The target is a bacterial DUF86 domain-containing protein.

Target sequence: MEDADVVVAGRLRLLAEYVDELRNYREQAISFRVYLENKVLRRAVERTLQISAEACLDIGRQLIALEGFRYPQDNKDVFQVLREEGVIPKKLLPALIDMARFRNLVVHDYAKIDDAKVYTILKKNLRSFDTYAEAVVDYLTQSTEKPGEEPGSPDDE

Starting minibinder sequence: MNLTADQQKEILMTIAMAQMDAMLDTVDEDDADQDKLNKITEWMQDMAEMIFEFADEERKKEQ

This is the structural model for those sequences.
Amino acid sequence: MEDADVVVAGRLRLLAEYVDELRNYREQAISFRVYLENKVLRRAVERTLQISAEACLDIGRQLIALEGFRYPQDNKDVFQVLREEGVIPKKLLPALIDMARFRNLVVHDYAKIDDAKVYTILKKNLRSFDTYAEAVVDYLTQSTEKPGEEPGSPDDE
Amino acid sequence: MNLTADQQKEILMTIAMAQMDAMLDTVDEDDADQDKLNKITEWMQDMAEMIFEFADEERKKEQ
Repeated sequence: MEDADVVVAGRLRLLAEYVDELRNYREQAISFRVYLENKVLRRAVERTLQISAEACLDIGRQLIALEGFRYPQDNKDVFQVLREEGVIPKKLLPALIDMARFRNLVVHDYAKIDDAKVYTILKKNLRSFDTYAEAVVDYLTQSTEKPGEEPGSPDDE
Repeated sequence: MNLTADQQKEILMTIAMAQMDAMLDTVDEDDADQDKLNKITEWMQDMAEMIFEFADEERKKEQ
């Protein structure tokens, strides 16, 4: 008897835990050289980024199914659909598309993982996960508070 | 003549990698310019591959 909102909330909690782990790894990766020299750290970051990106995609797919949005054609399109429907802000889209691209690379072509790209995400793009989670929570709170409202409500900007 | 070729290479690599971090530090995470980040990342990738390629070739010669 699991509510779709409860499933998304569970995924959001997991994402927050993963991002906390990534921030811990960021503290360990004090420089690019240290990151490159620490194979265990690299594997941990790669795996945790992978499951963080998967959590974002799972959340997106659940929202799309719940709301009956346009069916996405691939993983990157999941985020495009959310942007089209106003769930996430347009400026967040480039970072999320990069995350989907990274996840596809890890899953399908592990030998071509770009250490510089992974390190850059770790050092400079973790805020994107927070912003995504906040946008999803804000959307769900707004949707819960507007029972019976039609498309084209007063907030049409 | 106090530094070997390996020691000179190590110093240059250390300097180059420190510069990579300095370039990343020019980007504010809270207002990240993704185009700028991607350009910096591409440069870091090219430099790291060049550094690794030189080290790998030196090891092959010594075999």

All structures here are computed, and every verdict on binding comes from a prediction about the interface, not from a measurement.

Binder Leu37, in the second helix, packs against target Lys124. What happens on mutating Leu37 to Met?

Result: A large predicted gain makes this variant the incumbent, the design to beat. Met37 touches target Thr120 and Asn125 as well as Lys124, and small contacts shift elsewhere. Fuller packing along this target helix may explain the gain.

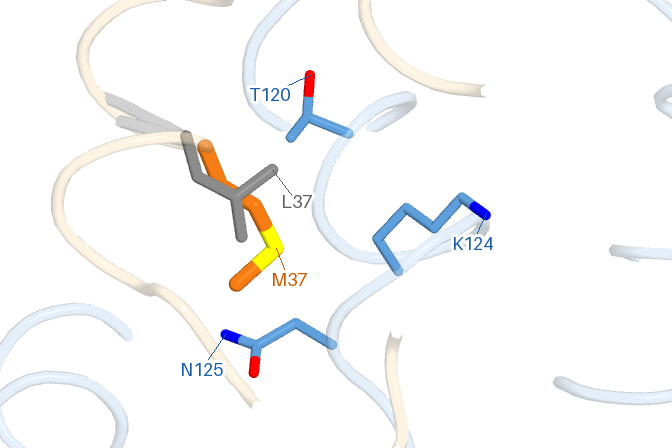
Leu37 to Met, with the old side chain gray, the new one orange, and target Thr120, Lys124 and Asn125 blue. These views use one predicted model apiece and draw its polar contacts as dashes; the text counts only contacts that most of the models share.

Binder Met37 now covers that patch, while Gln45, further along its helix, packs on target Ile113 and hydrogen-bonds to its backbone. How do Met37 to Asn and Gln45 to Phe fare together?

Result: The variant ranks far lower, with no reliable placement on the target. Short, polar Asn may give up useful packing, but the two mutations cannot be separated.

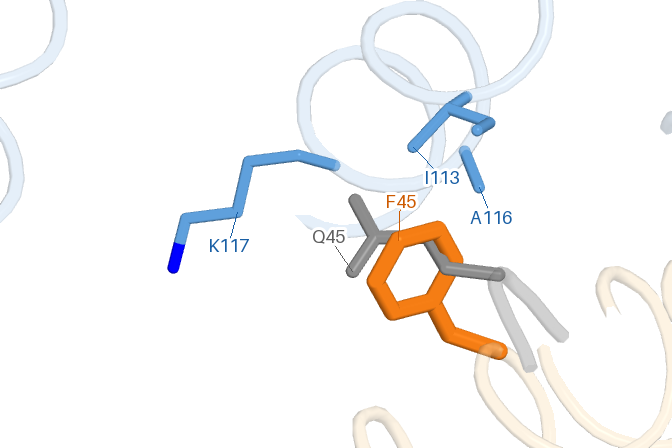
Gln45 to Phe, overlaid on the incumbent's pose near target Ile113, Ala116 and Lys117.

In the binder's first helix, Met20 rests against target Phe32 and Ala116. What does Met20 to Lys do?

Result: By the model, the variant is far less likely to bind, and its position is uncertain. Lys is about as long as Met, so the likely problem is a charge on a hydrophobic patch.

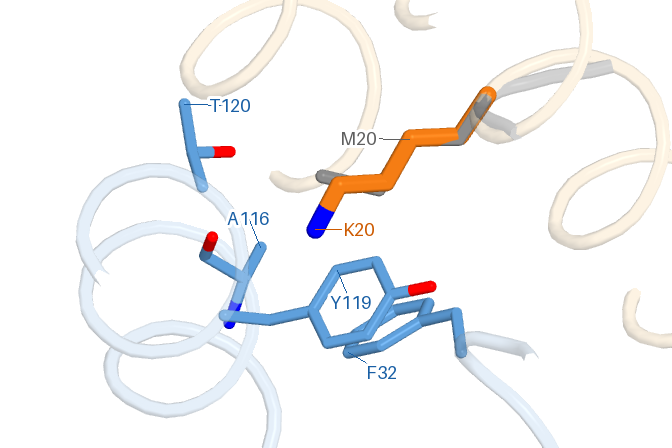
Met20 to Lys, overlaid on the incumbent's pose among target Phe32, Ala116, Tyr119 and Thr120.

Binder Leu24 packs on target Tyr119 and makes a backbone hydrogen bond to Lys124, while Asp30, in the binder's loop, forms a salt bridge with target Arg127. With Met20 still on target Phe32 and Gln45 on Ile113, what follows from Met20 to Ser, Leu24 to Gln, Asp30 to Glu and Gln45 to Ile?

Result: The predicted loss is large, and no dependable complex emerges. Replacing two hydrophobic side chains with polar ones is a plausible cause, though any of the four mutations could contribute.

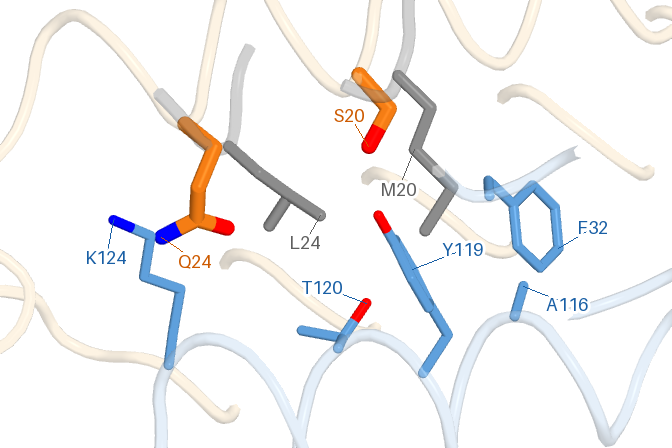
Met20 to Ser and Leu24 to Gln, overlaid on the incumbent's pose by target Phe32, Tyr119 and Lys124.

Glu29, in the binder's loop, forms a salt bridge with target Arg26, packs on Lys124 and Arg127, and hydrogen-bonds to the backbone of Leu126 and Arg127. What is the effect of Glu29 to Ile?

Result: The mutation is expected to reduce affinity sharply, and the binding geometry becomes uncertain. Ile can neither pair with a positive charge nor accept hydrogen bonds through its side chain, which probably accounts for the loss.

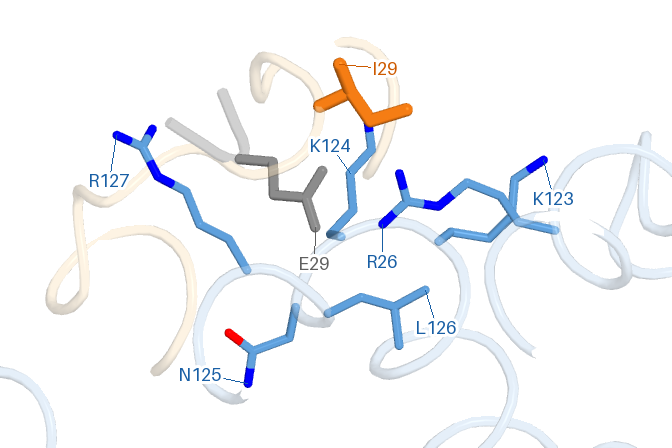
Glu29 to Ile, beside target Arg26, Lys124, Leu126 and Arg127.

Starting again from binder Glu29 and its bonds to target Arg26 and the nearby backbone, what about Glu29 to Asp?

Result: This variant ranks lower. Asp29 forms a salt bridge with target Lys124 but loses Arg26 and the backbone hydrogen bonds. The charge is the same, so a side chain one carbon shorter apparently lacks the reach.

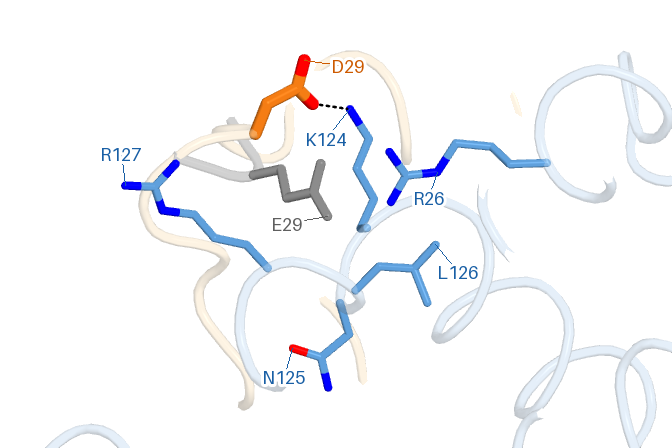
Glu29 to Asp, with target Arg26, Lys124, Leu126 and Arg127.

Binder Met20 touches target Phe32 and Ala116, and Glu29 reaches target Arg26. How does Met20 to Thr combine with Glu29 to Asp?

Result: The pair is predicted to be strongly deleterious. Thr20 keeps Phe32 but loses Ala116, Asp29 again turns to Lys124, and binder Asp30 loses its salt bridge to target Arg127. Asp29 alone cost less, suggesting that the small Thr adds a penalty by covering less of the hydrophobic patch.

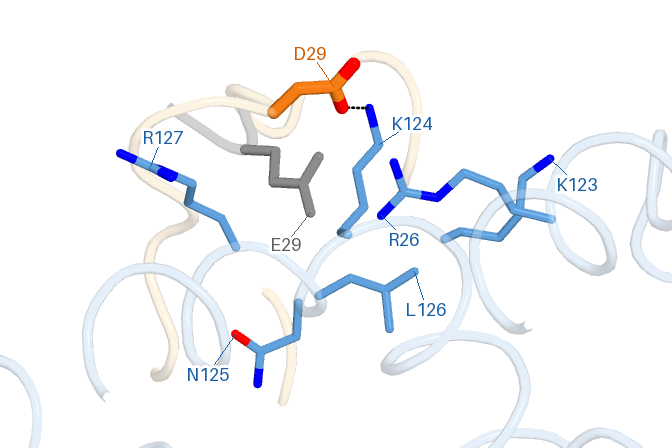
Glu29 to Asp in the double variant, near target Arg26, Lys124 and Arg127.

Binder Leu24 lies on target Tyr119, and Glu29 sits among target Arg26, Lys124 and Arg127. What comes of Leu24 to Val with Glu29 to Arg?

Result: A large predicted loss follows, with no trustworthy pose. Arg29 would bring positive charge into an already positive site, a likely source of repulsion. The share due to the shorter Val24 is unknown.

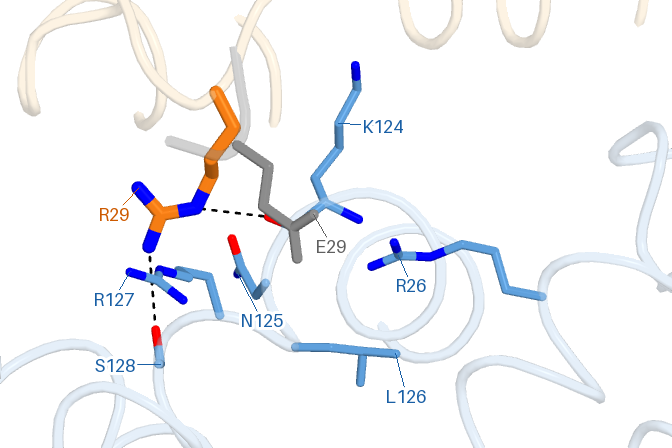
Glu29 to Arg, facing target Arg26, Lys124 and Arg127.

Asp21, in the binder's first helix, packs on target Ser31 and Tyr119 and hydrogen-bonds to Tyr119 and the backbone of Phe32. How does Asp21 to Ala fare?

Result: It ranks far below the incumbent and cannot be placed with confidence. Ala suits a helix, but its methyl group makes neither hydrogen bond, suggesting that these bonds help fix the binder in place.

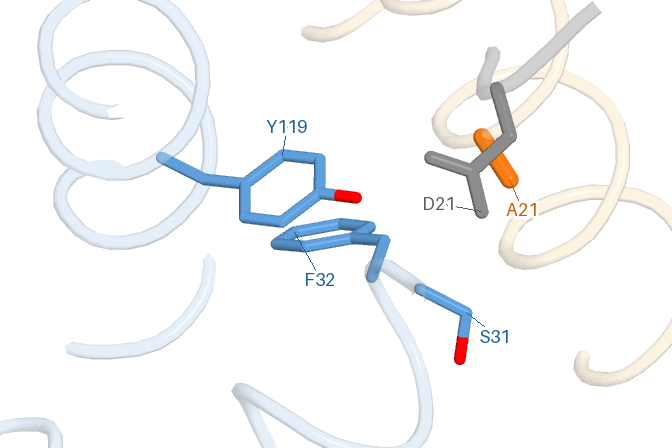
Asp21 to Ala, overlaid on the incumbent's pose by target Ser31, Phe32 and Tyr119.

Binder Gln34 packs on target Pro94 and Ala95 and hydrogen-bonds to Asp98 and Asn125. Its helix also carries Asn38, grazing target Asp98 and Lys117, and Met44, packed on target Phe32 and Ala116, while binder Leu24 meets target Tyr119. What happens with Leu24 to His, Gln34 to Met, Asn38 to Glu and Met44 to Leu?

Result: Binding is far less likely, by the model, and no clear pose is found. Met34 cannot reproduce the hydrogen bonds of Gln, and Glu38 could repel target Asp98, but no single cause is isolated.

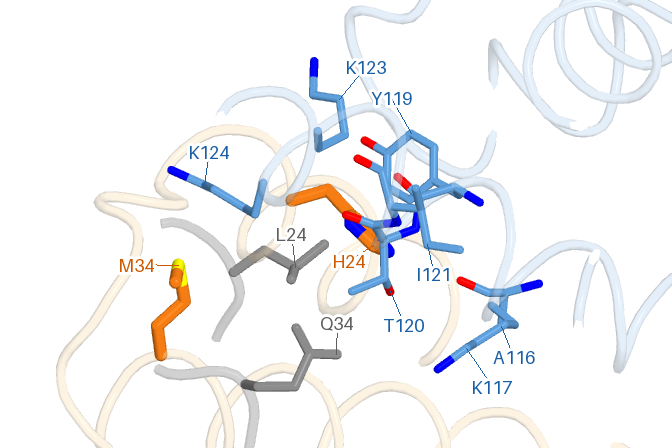
Gln34 to Met and Leu24 to His, overlaid on the incumbent's pose, with target Lys117, Tyr119, Thr120 and Lys124.

Binder Leu24 contacts target Tyr119, and Gln45 contacts target Ile113. What do Leu24 to Phe and Gln45 to Lys do?

Result: Together they are expected to reduce affinity greatly, leaving the complex poorly defined. The ring may crowd position 24, or Lys45 may be unwelcome near target Lys117.

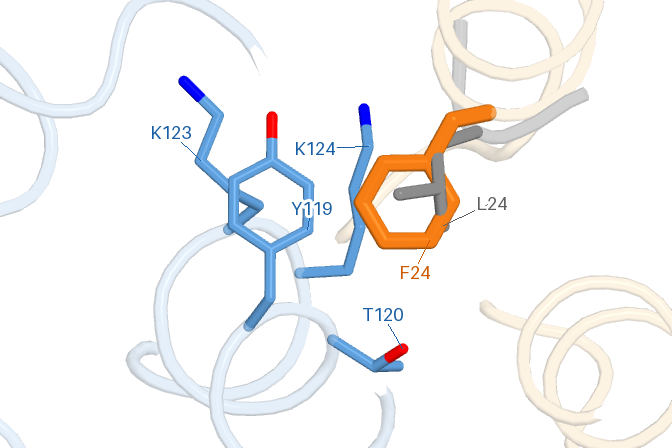
Leu24 to Phe, next to target Tyr119, Thr120, Lys123 and Lys124.

Binder Gln45 packs on target Ile113 and bonds to its backbone. What is the effect of Gln45 to Tyr alone?

Result: The mutation is predicted to be roughly neutral, and the incumbent stays. Tyr45 only brushes target Asp114, and hydrogen bonds from binder Glu29 to target Leu126 and from binder Thr41 to target Thr120 drop out. Position 45 seems to contribute little, so the earlier losses involving it may owe more to the accompanying mutations.

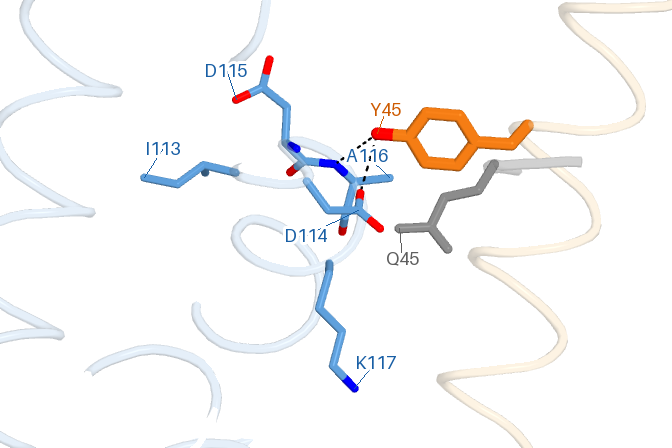
Gln45 to Tyr, near target Ile113, Asp114 and Lys117.

Binder Asp21 hydrogen-bonds to target Phe32 and Tyr119, and Asp30 pairs with target Arg127. How do Asp21 to His and Asp30 to Leu fare?

Result: The variant ranks much lower and has no settled position on the target. Both carboxylates are gone. The Ala21 variant suggests that losing Asp21 could be enough, leaving the role of Asp30 open.

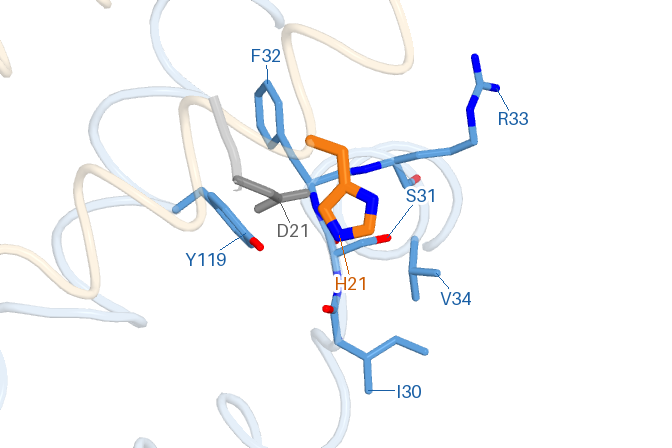
Asp21 to His, overlaid on the incumbent's pose beside target Ser31, Phe32 and Tyr119.

Glu10, in the binder's first helix, forms a salt bridge with target Arg33, and Met37 packs on target Thr120, Lys124 and Asn125. What follows from Glu10 to Asp with Met37 to Leu?

Result: The pair is expected to enhance affinity, and this variant becomes the incumbent. Asp10 keeps the salt bridge, Leu37 packs on Thr120 and Lys124, and binder Gln45 gains packing on target Asp114. Only Asp10 now differs from the starting sequence, so Met37 is evidently not essential. The contacts do not explain the gain well.

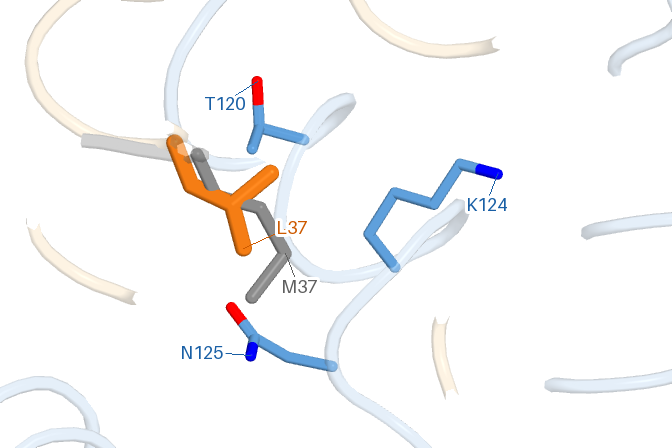
Met37 to Leu, against target Thr120, Lys124 and Asn125.

Binder Asp10 pairs with target Arg33, Met17 packs on target Phe32, Arg33 and Leu36, and Met20 on Phe32 and Ala116. Phe52, in the binder's second helix, has no consistent target contact. What happens with Asp10 to Glu, Met17 to Phe, Met20 to Phe and Phe52 to Met?

Result: A predicted gain carries all four mutations into the new incumbent. Glu10 retains the salt bridge, Phe17 keeps the same partners, Phe20 adds target Tyr119, and Met52 still makes no lasting contact. Broad aromatic rings may cover the patch around Phe32 better, though credit belongs to the set.

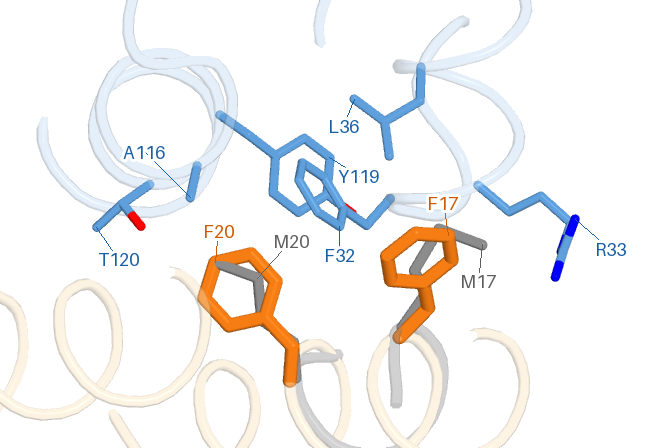
Met20 to Phe and Met17 to Phe, among target Phe32, Arg33, Leu36, Ala116 and Tyr119.

Binder Phe20 and Met44 both pack on target Phe32 and Ala116, while Leu24 and Leu37 both pack on target Thr120 and Lys124. What comes of Phe20 to Asp, Leu24 to Trp, Leu37 to Thr and Met44 to Asn?

Result: The set is predicted to be severely deleterious, and no credible pose remains. Three hydrophobic side chains become polar or charged and another grows much bulkier, which probably disrupts the central packing as a whole.

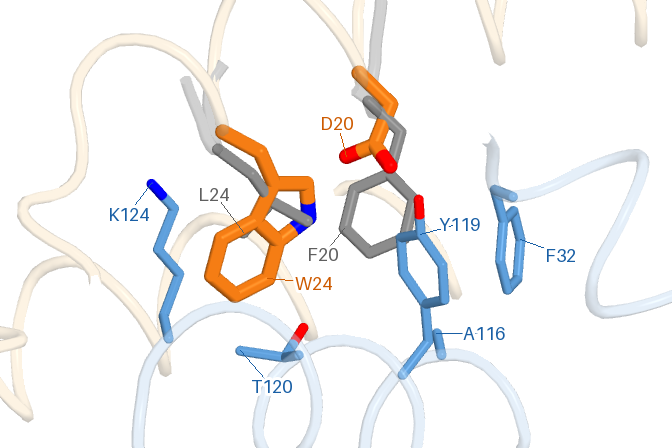
Leu24 to Trp and Phe20 to Asp, overlaid on the incumbent's pose by target Phe32, Tyr119 and Lys124.

Binder Leu24 packs on target Tyr119, Thr120 and Lys124, with a backbone hydrogen bond to Lys124. What does Leu24 to Gln do alone?

Result: By the model, the variant is less likely to bind. Gln24 keeps Tyr119 and the backbone bond and gains a hydrogen bond to Thr120, but no longer packs on Thr120 or Lys124. Binder Asp21 also loses packing on Tyr119. The new bond apparently does not repay the lost hydrophobic contact.

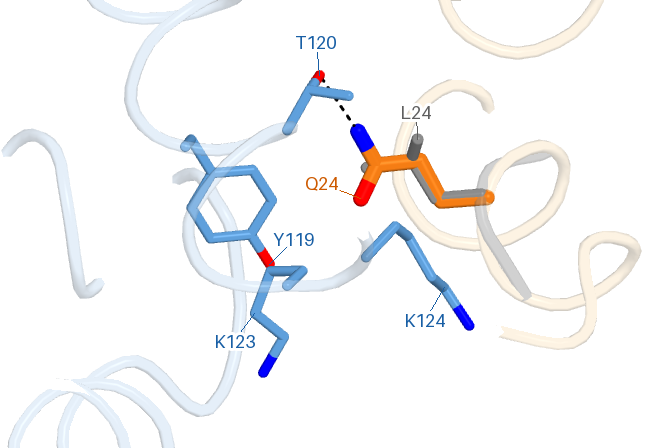
Leu24 to Gln, with target Tyr119, Thr120, Lys123 and Lys124.

The best design overall ranks far above the start and has a confidently predicted interface. Positions 10 and 37 have returned to their original residues, leaving Met17 to Phe, Met20 to Phe and Phe52 to Met.

Final sequence: MNLTADQQKEILMTIAFAQFDAMLDTVDEDDADQDKLNKITEWMQDMAEMIMEFADEERKKEQ

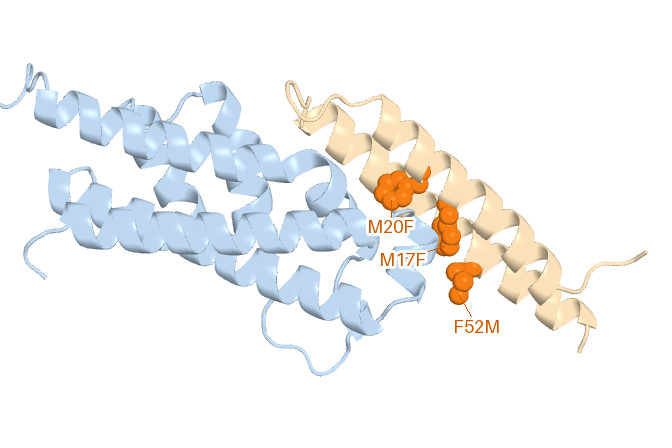
The final complex, with the target pale blue, the binder pale orange and the side chains that differ from the start as orange spheres.

The predictions favor a hydrophobic center against target Phe32, Leu36, Ala116, Tyr119 and Thr120. On the binder, that means large nonpolar side chains at 17 and 20, best seen as a pair of Phe residues, with Leu at 24 and Leu or Met at 37. Met44 completes this surface but was never tested alone.

Around that center, they favor precisely placed acids: binder Asp21 for target Tyr119 and the Phe32 backbone, and Glu29 for target Arg26 and the backbone of Leu126 and Arg127. Either Asp or Glu at binder position 10 can pair with target Arg33. Binder Thr14, Gln34, Asn38 and Thr41 add hydrogen bonds whose individual value is untested, while position 45 tolerates Tyr in place of Gln. The predictions argue against charged or small polar residues at 20, a polar replacement for Leu24, removing the carboxylate at 21, and shortening or removing the one at 29.